Scientist: The target is a DUF4258 domain-containing protein from Proteiniphilum.

Target sequence: MEINNLKVSNHLSERMKERNLKTKWILETVQHPDEQIDIAEDETHFYKIIAEYQDKWLKVVVNKMNNIIITAYFDRNKKGK

Starting antibody Fv, numbered sequentially along each chain: VH: QVQLVQSGAEVKKPGSSVKVSCKASGGNFSRAFISWVRQAPGQGLEWMGWIRFANGKTNYAQKFQGRVIITADESSNTAYMELNSLKSEDTAVYYCAKRLPGIIIIRPGRKATGGIIWGQGTMVTVSS VL: DIVLTQTPLSLPVSLGDQASISCRSSQSISPNNPFNFFHWYLQKPGQSPKLLIYKTSYRVSGVPDRFSGSGSGTDFTLKISRVEAEDLGVYFCSQENGLNEFTFGAGTKLELK

Computed backbone of the complex, before any changes:
Amino acid sequence: MEINNLKVSNHLSERMKERNLKTKWILETVQHPDEQIDIAEDETHFYKIIAEYQDKWLKVVVNKMNNIIITAYFDRNKKGK
Amino acid sequence: QVQLVQSGAEVKKPGSSVKVSCKASGGNFSRAFISWVRQAPGQGLEWMGWIRFANGKTNYAQKFQGRVIITADESSNTAYMELNSLKSEDTAVYYCAKRLPGIIIIRPGRKATGGIIWGQGTMVTVSS
Amino acid sequence: DIVLTQTPLSLPVSLGDQASISCRSSQSISPNNPFNFFHWYLQKPGQSPKLLIYKTSYRVSGVPDRFSGSGSGTDFTLKISRVEAEDLGVYFCSQENGLNEFTFGAGTKLELK
Repeated sequence: MEINNLKVSNHLSERMKERNLKTKWILETVQHPDEQIDIAEDETHFYKIIAEYQDKWLKVVVNKMNNIIITAYFDRNKKGK
Repeated sequence: QVQLVQSGAEVKKPGSSVKVSCKASGGNFSRAFISWVRQAPGQGLEWMGWIRFANGKTNYAQKFQGRVIITADESSNTAYMELNSLKSEDTAVYYCAKRLPGIIIIRPGRKATGGIIWGQGTMVTVSS
Repeated sequence: DIVLTQTPLSLPVSLGDQASISCRSSQSISPNNPFNFFHWYLQKPGQSPKLLIYKTSYRVSGVPDRFSGSGSGTDFTLKISRVEAEDLGVYFCSQENGLNEFTFGAGTKLELK
């Protein structure tokens, strides 16, 4: 499975239904984030407020050297809107 | 806060080698990549390659493959760039550079942070 | 192998003028590749390059709002709404890929008429 030319980890593939994740939200978050945090040269966190899902913050974690979406989830600890 | 401090200027003869150091401070460098970029007088910038501190993995620009050796000493947070078989056209200022972590996308009420920092540069002159 | 072509190579201005610098990439920089980034630098004589615009349009902290970047695909532009004396120098566009490899334009010298 790929989203925005990034491979989706087996972990995320297995959890997308239980986390109520839509592929389009992950795509939008990577392509047009509200915030992007570079943790290290090989790891980036993308954040987007998802209006369609009660204005909650979606977090998408990417390893850019491997072109893999490691995980995604609605981050209840993220502040600001 | 993060700083890159390079070794001093060098004058070399054609056919010799130069080794430039770049000491990183003010942060955690265990996952760091250090890039090397040079600039001949009055010319543009050329990327030479990078090294990852954690494992010593390198990636060299094709133009420099076979002549450049980039190394790192994780215990001293220092990267090195060695250029062999020097020619007069290798006369340049040599820079190290590193990406900074930070927030890059502006939302209302926030400023962008992050970016790329550069060392002060090391002039290498190759002349007879 | 990406080539960045800057125009013009020299841009004479008067203080207070608007300035516009173009950079064309030989390969399209797509939003579908979130790690191909385009940047602008200013280099003053005797100094290392200073990052002005990160990721096409984001001003780095401390950069005045008279600087703006825009573009997509192959065409990228840096604008200075009102040139000040501190803005004089050589401007470089730059592209990086997901392997942390960099390409630079040849530079545009912003100088007084």

Colleague: All structures and binding changes here are computed predictions, not measurements.

Scientist: The first candidate is VH I103R with VL G98N. What do the old residues touch?

Colleague: VH I103 rests on target I37, and VL G98 grazes target K64 and M65. Predicted binding is stronger, so both mutations stay. The arginine keeps the I37 contact and adds a salt bridge to target E35, despite lying near positive K78. The asparagine hydrogen-bonds to the K64 backbone. Either could explain the gain.

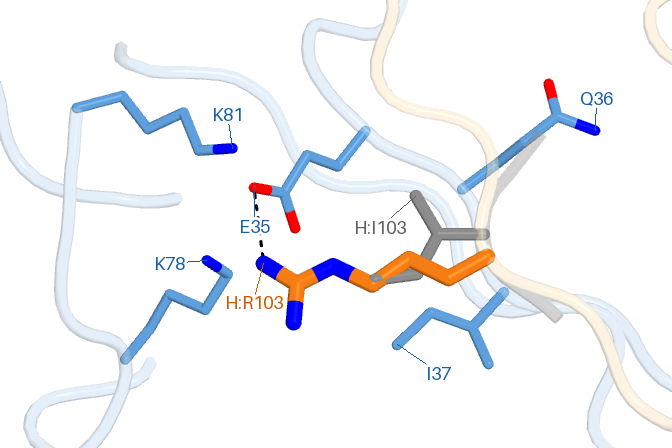
VH I103R by target E35, I37 and K78, with the old side chain gray, the new orange and target residues blue. These views use one predicted model apiece and draw its polar contacts as dashes; the text counts only contacts that most of the models share.

Scientist: What about VH A54R/R110G, where neither residue has a steady target contact?

Colleague: It scores above the best design so far and is carried forward. Neither replacement makes steady contact either. VH I106 gains packing on target E35, but the contacts offer no clear explanation.

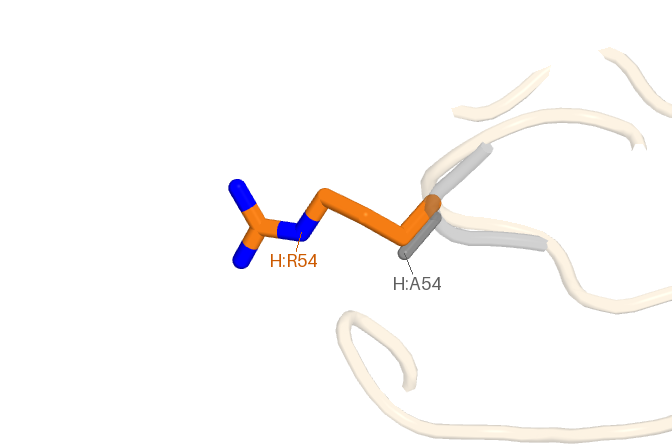
VH A54R, with no target residue close enough to draw.

Scientist: And VH F33I with VL N32Q?

Colleague: VH F33 packs against target E41, D42 and M65, and its backbone bonds to E41. VL N32 makes a backbone hydrogen bond to target N4. Computed binding goes down. Both backbone bonds survive, but isoleucine misses D42, perhaps because it lacks the ring's breadth.

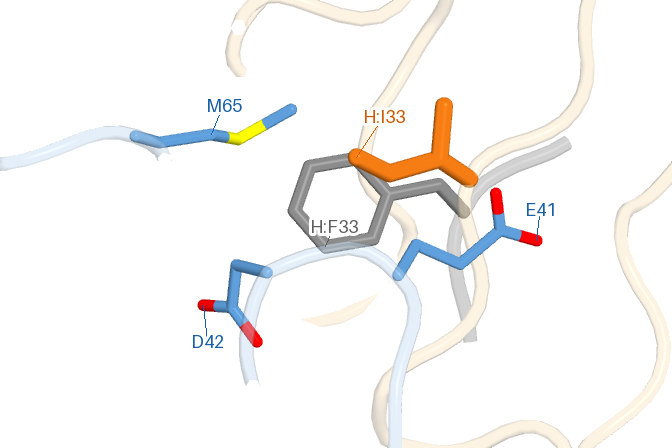
VH F33I by target E41, D42 and M65.

Scientist: VH W50 lies against target M65, and VL K55 pairs with target D38. What do VH W50Q and VL K55R do?

Colleague: Predicted affinity is lower. Glutamine leaves M65, and arginine trades the salt bridge for a hydrogen bond to target Q36. Losing either the hydrophobic cover or the charge pair could be responsible.

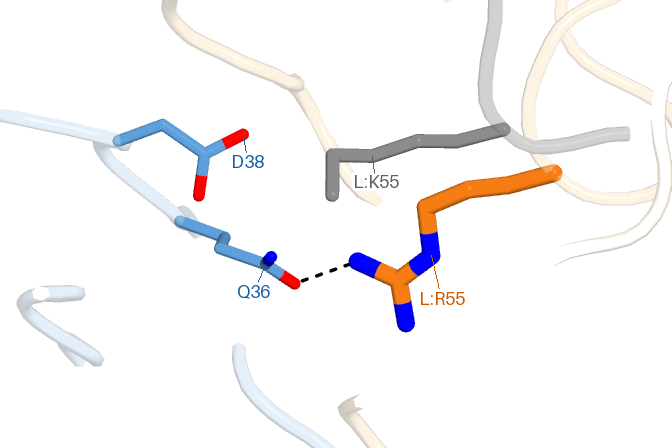
VL K55R by target Q36 and D38.

Scientist: How does VH R31D/R99Y fare?

Colleague: VH R31 touches target A40 and forms salt bridges with D42 and E43. VH R99, near target K64, packs on E41 and bonds to it through its own backbone. The candidate scores far below the best design so far, with no reliable placement on the target. Removing two positive charges and adding a negative one probably clashes with this acidic patch.

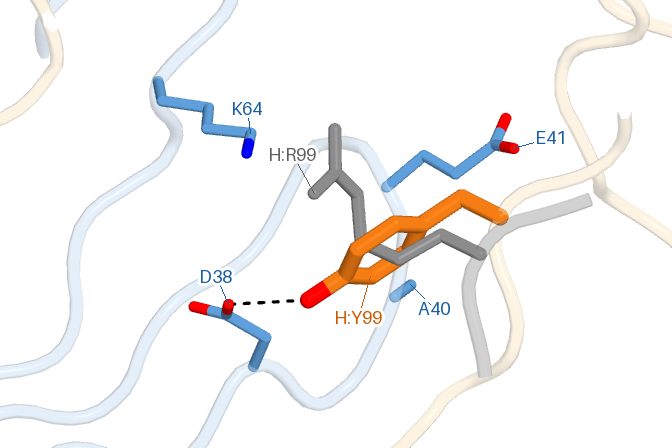
VH R99Y by target D38, A40, E41 and K64.

Scientist: And VH F33M/R99Y, replacing two residues that hold target E41?

Colleague: Predicted binding is much weaker. Methionine keeps E41 and M65 but misses D42. Tyrosine packs on E41 without the backbone bond or a positive charge, which may loosen the hold on that glutamate.

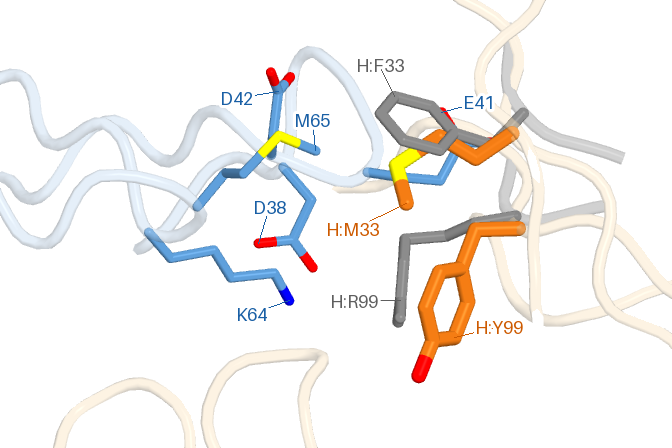
VH F33M/R99Y by target E41, D42, K64 and M65.

Scientist: Take VH R99K with VL F37Y. The arginine sits on target E41, and the phenylalanine brushes target K64.

Colleague: That is expected to be a weaker binder. Tyrosine stays peripheral. Lysine forms a salt bridge with E41, but VH K98 loses its own, and the backbone bonds from VH positions 33 and 99 disappear. Charge alone apparently cannot preserve this network.

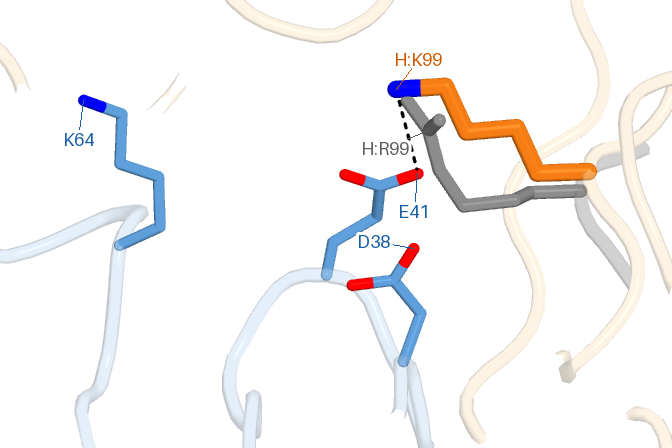
VH R99K by target D38, E41 and K64.

Scientist: What about VH F33K with VL Y54H?

Colleague: VH F33 covers target E41, D42 and M65, while framework residue VL Y54 hydrogen-bonds to target D38. Computed binding drops sharply. Lysine pairs with E41 but gives up the backbone bond and the other packing, and VH K98 and R52 lose salt bridges. Histidine hardly reaches D38. The new charge pair seems poor compensation.

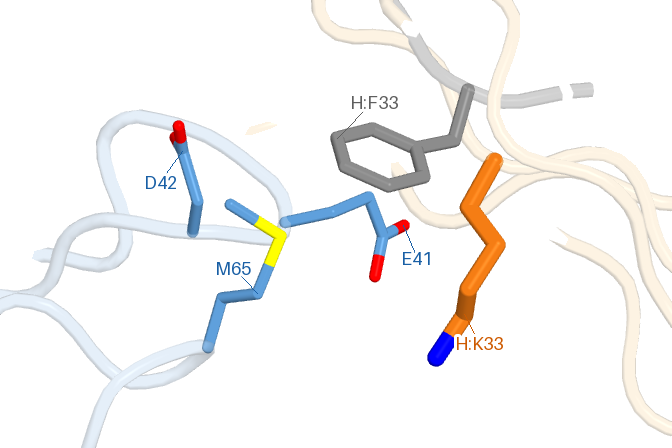
VH F33K by target E41, D42 and M65.

Scientist: And VH F33D with VL N32I, at the contacts with target E41 and N4?

Colleague: Predicted affinity falls. Aspartate puts a negative charge beside E41, which likely repels it, and isoleucine loses the N4 bond. VH R31 and K98 each lose a salt bridge too.

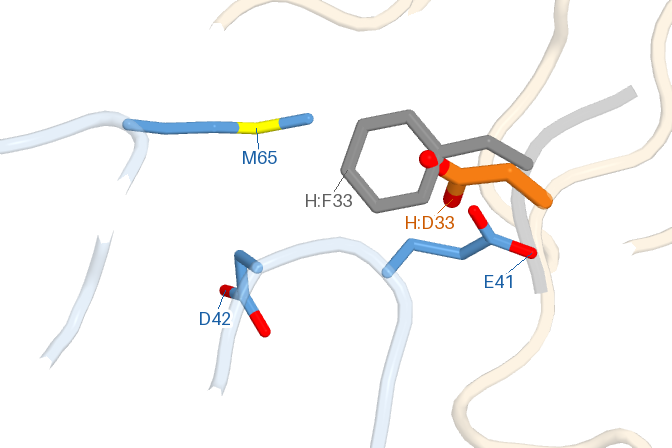
VH F33D by target E41, D42 and M65.

Scientist: What happens with VH R103I/I106T?

Colleague: VH R103 rests on target I37. VH I106 packs along target P33, D34 and E35, with a backbone-to-backbone bond to D34. Predicted binding is about the same, so the best design so far stands. Isoleucine keeps I37, while threonine keeps the D34 bond and adds hydrogen bonds to the P33 and D34 backbone. Arginine at 103 looks dispensable, at least alongside threonine.

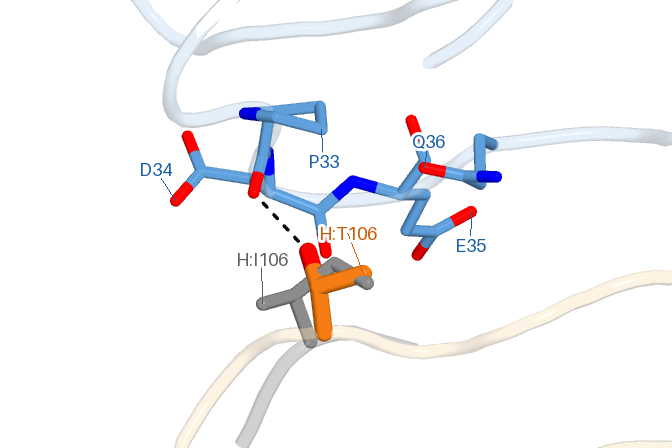
VH I106T by target P33, D34, E35 and Q36.

Scientist: And VH I106V with VL N98F?

Colleague: VH I106 lines target P33 to E35, and VL N98 hydrogen-bonds to target N67 and the K64 backbone. This scores below the best design so far. Valine no longer reaches E35. Phenylalanine leans on K64 but cannot make asparagine's side-chain hydrogen bonds, a plausible cost.

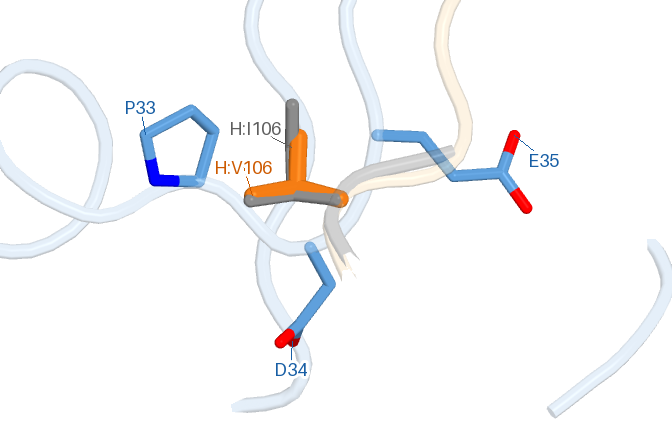
VH I106V by target P33, D34 and E35.

Scientist: Consider VH R99F with VL N100S. Both old residues bond to target E41, and the asparagine also bonds to K64.

Colleague: Predicted affinity is far lower. The ring spreads over target D38, A40 and E41 without the backbone bond, and the shorter serine loses steady contact. Extra packing seems no substitute for polar contacts here.

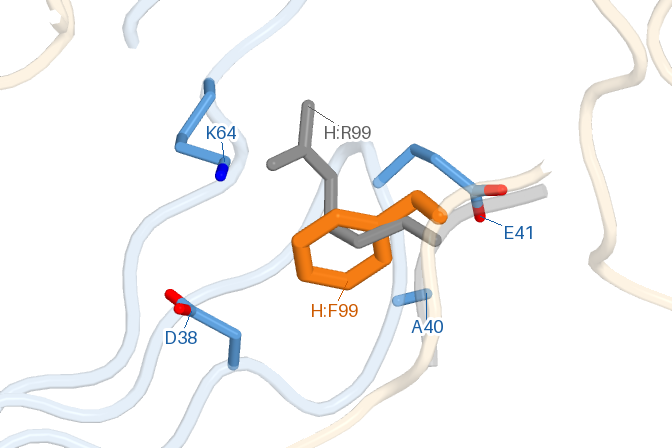
VH R99F by target D38, A40, E41 and K64.

Scientist: What of VH F33Y/I106D, where the old residues pack around target E41 and along P33 to E35?

Colleague: Computed binding goes down. Tyrosine keeps the packing and hydrogen-bonds to target D42, but loses the backbone bond to E41. Aspartate retains only the backbone pairing with D34, and its charge probably suits this acidic stretch poorly.

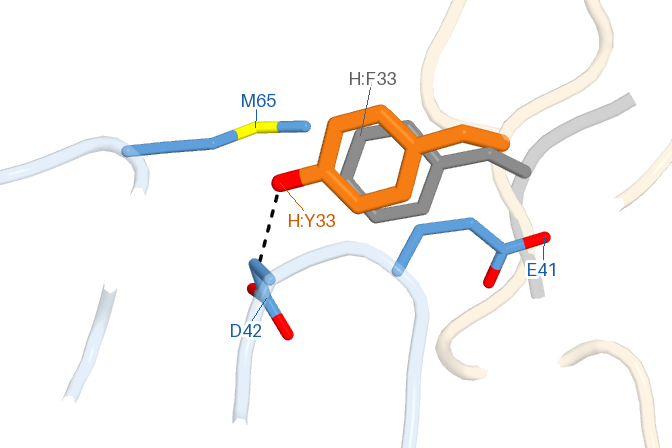
VH F33Y by target E41, D42 and M65.

Scientist: And VL F37V/V60I? The phenylalanine skims target K64, and the valine has no steady contact.

Colleague: It is expected to be a stronger binder, and both mutations are kept. Neither new residue steadily touches the target. VL F35 gains packing on target T44, VL N32 on Q31 and VH R31 on E43, though VL K55 loses its salt bridge to D38. The loops may settle differently, but the cause is unclear.

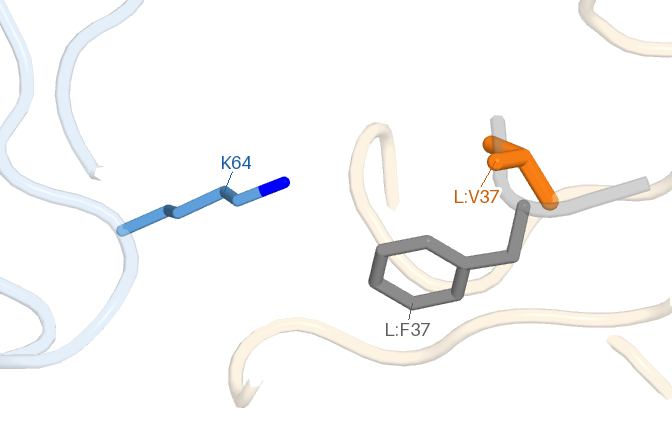
VL F37V by target K64.

Scientist: How about VH R99L with VL N32Q?

Colleague: VH R99 holds target E41, while VL N32 bonds to target N4 and rests on Q31. Predicted binding is much weaker. The antibody shifts, leucine makes no steady contact, and VH R31 loses its salt bridges. Glutamine moves to target N4 and N5. Every candidate replacing VH R99 has scored lower, making that mutation the likelier cause.

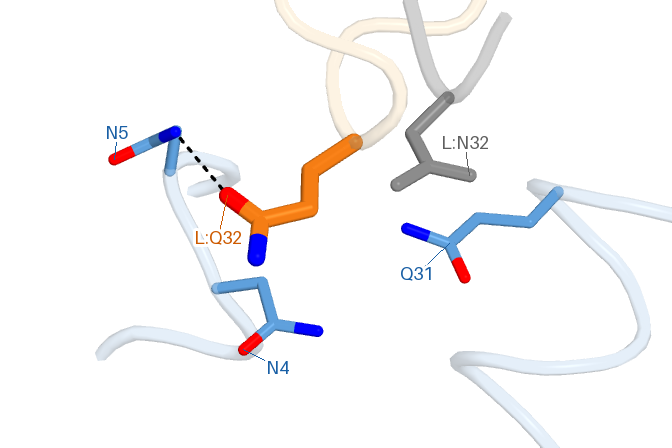
VL N32Q by target N4, N5 and Q31.

Scientist: And VH A32S, at a position just grazing target E41, with VL N32Q at the N4 and Q31 contacts?

Colleague: Computed binding is essentially unchanged. Serine stays marginal and glutamine keeps both contacts, so each substitution appears tolerated.

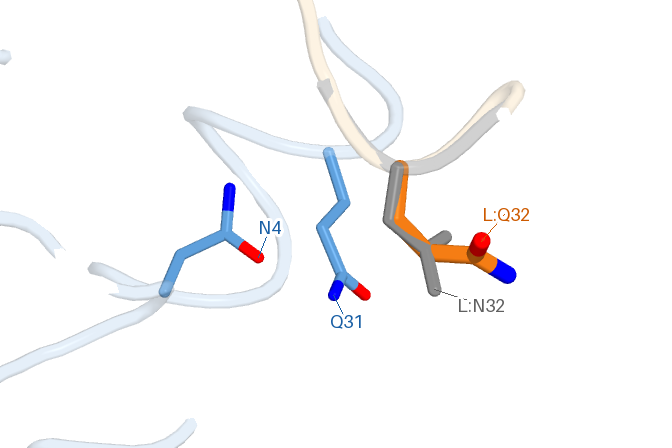
VL N32Q by target N4 and Q31.

Scientist: What if VL N32Q, at those same contacts, accompanies VH N55D, where the asparagine touches nothing steadily?

Colleague: It scores level with the best design so far. Glutamine again preserves the contacts, and aspartate stays off the target, probably why its charge is tolerated.

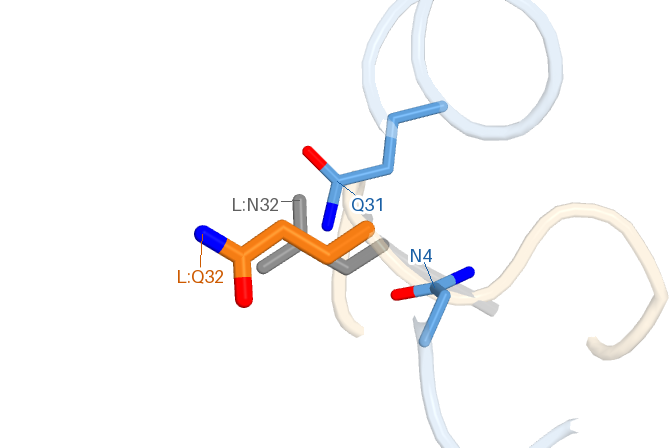
VL N32Q beside target N4 and Q31.

Scientist: Which design is best overall?

Colleague: The one with VH A54R/I103R/R110G and VL F37V/V60I/G98N. Its predicted binding is far stronger than the start's, with moderate confidence in the modelled interface.

Final sequences: VH: QVQLVQSGAEVKKPGSSVKVSCKASGGNFSRAFISWVRQAPGQGLEWMGWIRFRNGKTNYAQKFQGRVIITADESSNTAYMELNSLKSEDTAVYYCAKRLPGRIIIRPGGKATGGIIWGQGTMVTVSS VL: DIVLTQTPLSLPVSLGDQASISCRSSQSISPNNPFNVFHWYLQKPGQSPKLLIYKTSYRISGVPDRFSGSGSGTDFTLKISRVEAEDLGVYFCSQENNLNEFTFGAGTKLELK

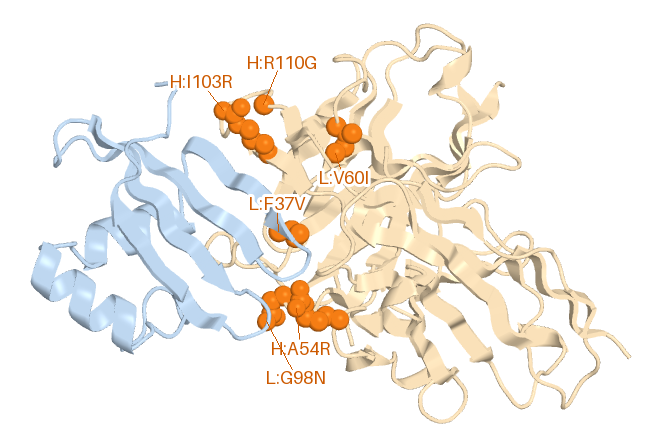
The final complex, with the target pale blue, the binder pale orange and changed side chains as orange spheres.

Scientist: What does this target want from a binder?

Colleague: The predictions favor positive side chains around target E41, D42 and E43: arginine at VH 31, 52 and especially 99, and lysine at VH 98. They favor VH F33 and W50 over target M65, and VL P34 and F35 against the surface around F46. VH residues 102 to 106 pair backbones with the target's D34 to D38 strand, with isoleucine or threonine workable at 106. Hydrogen-bonding side chains suit VL 98 and 100 near target K64, and VL 54 near D38.

They disfavor replacing VH R99 or F33, placing acidic residues against acidic patches, and trading hydrogen bonds for bulk. Because mutations come in pairs, each one's share remains an inference.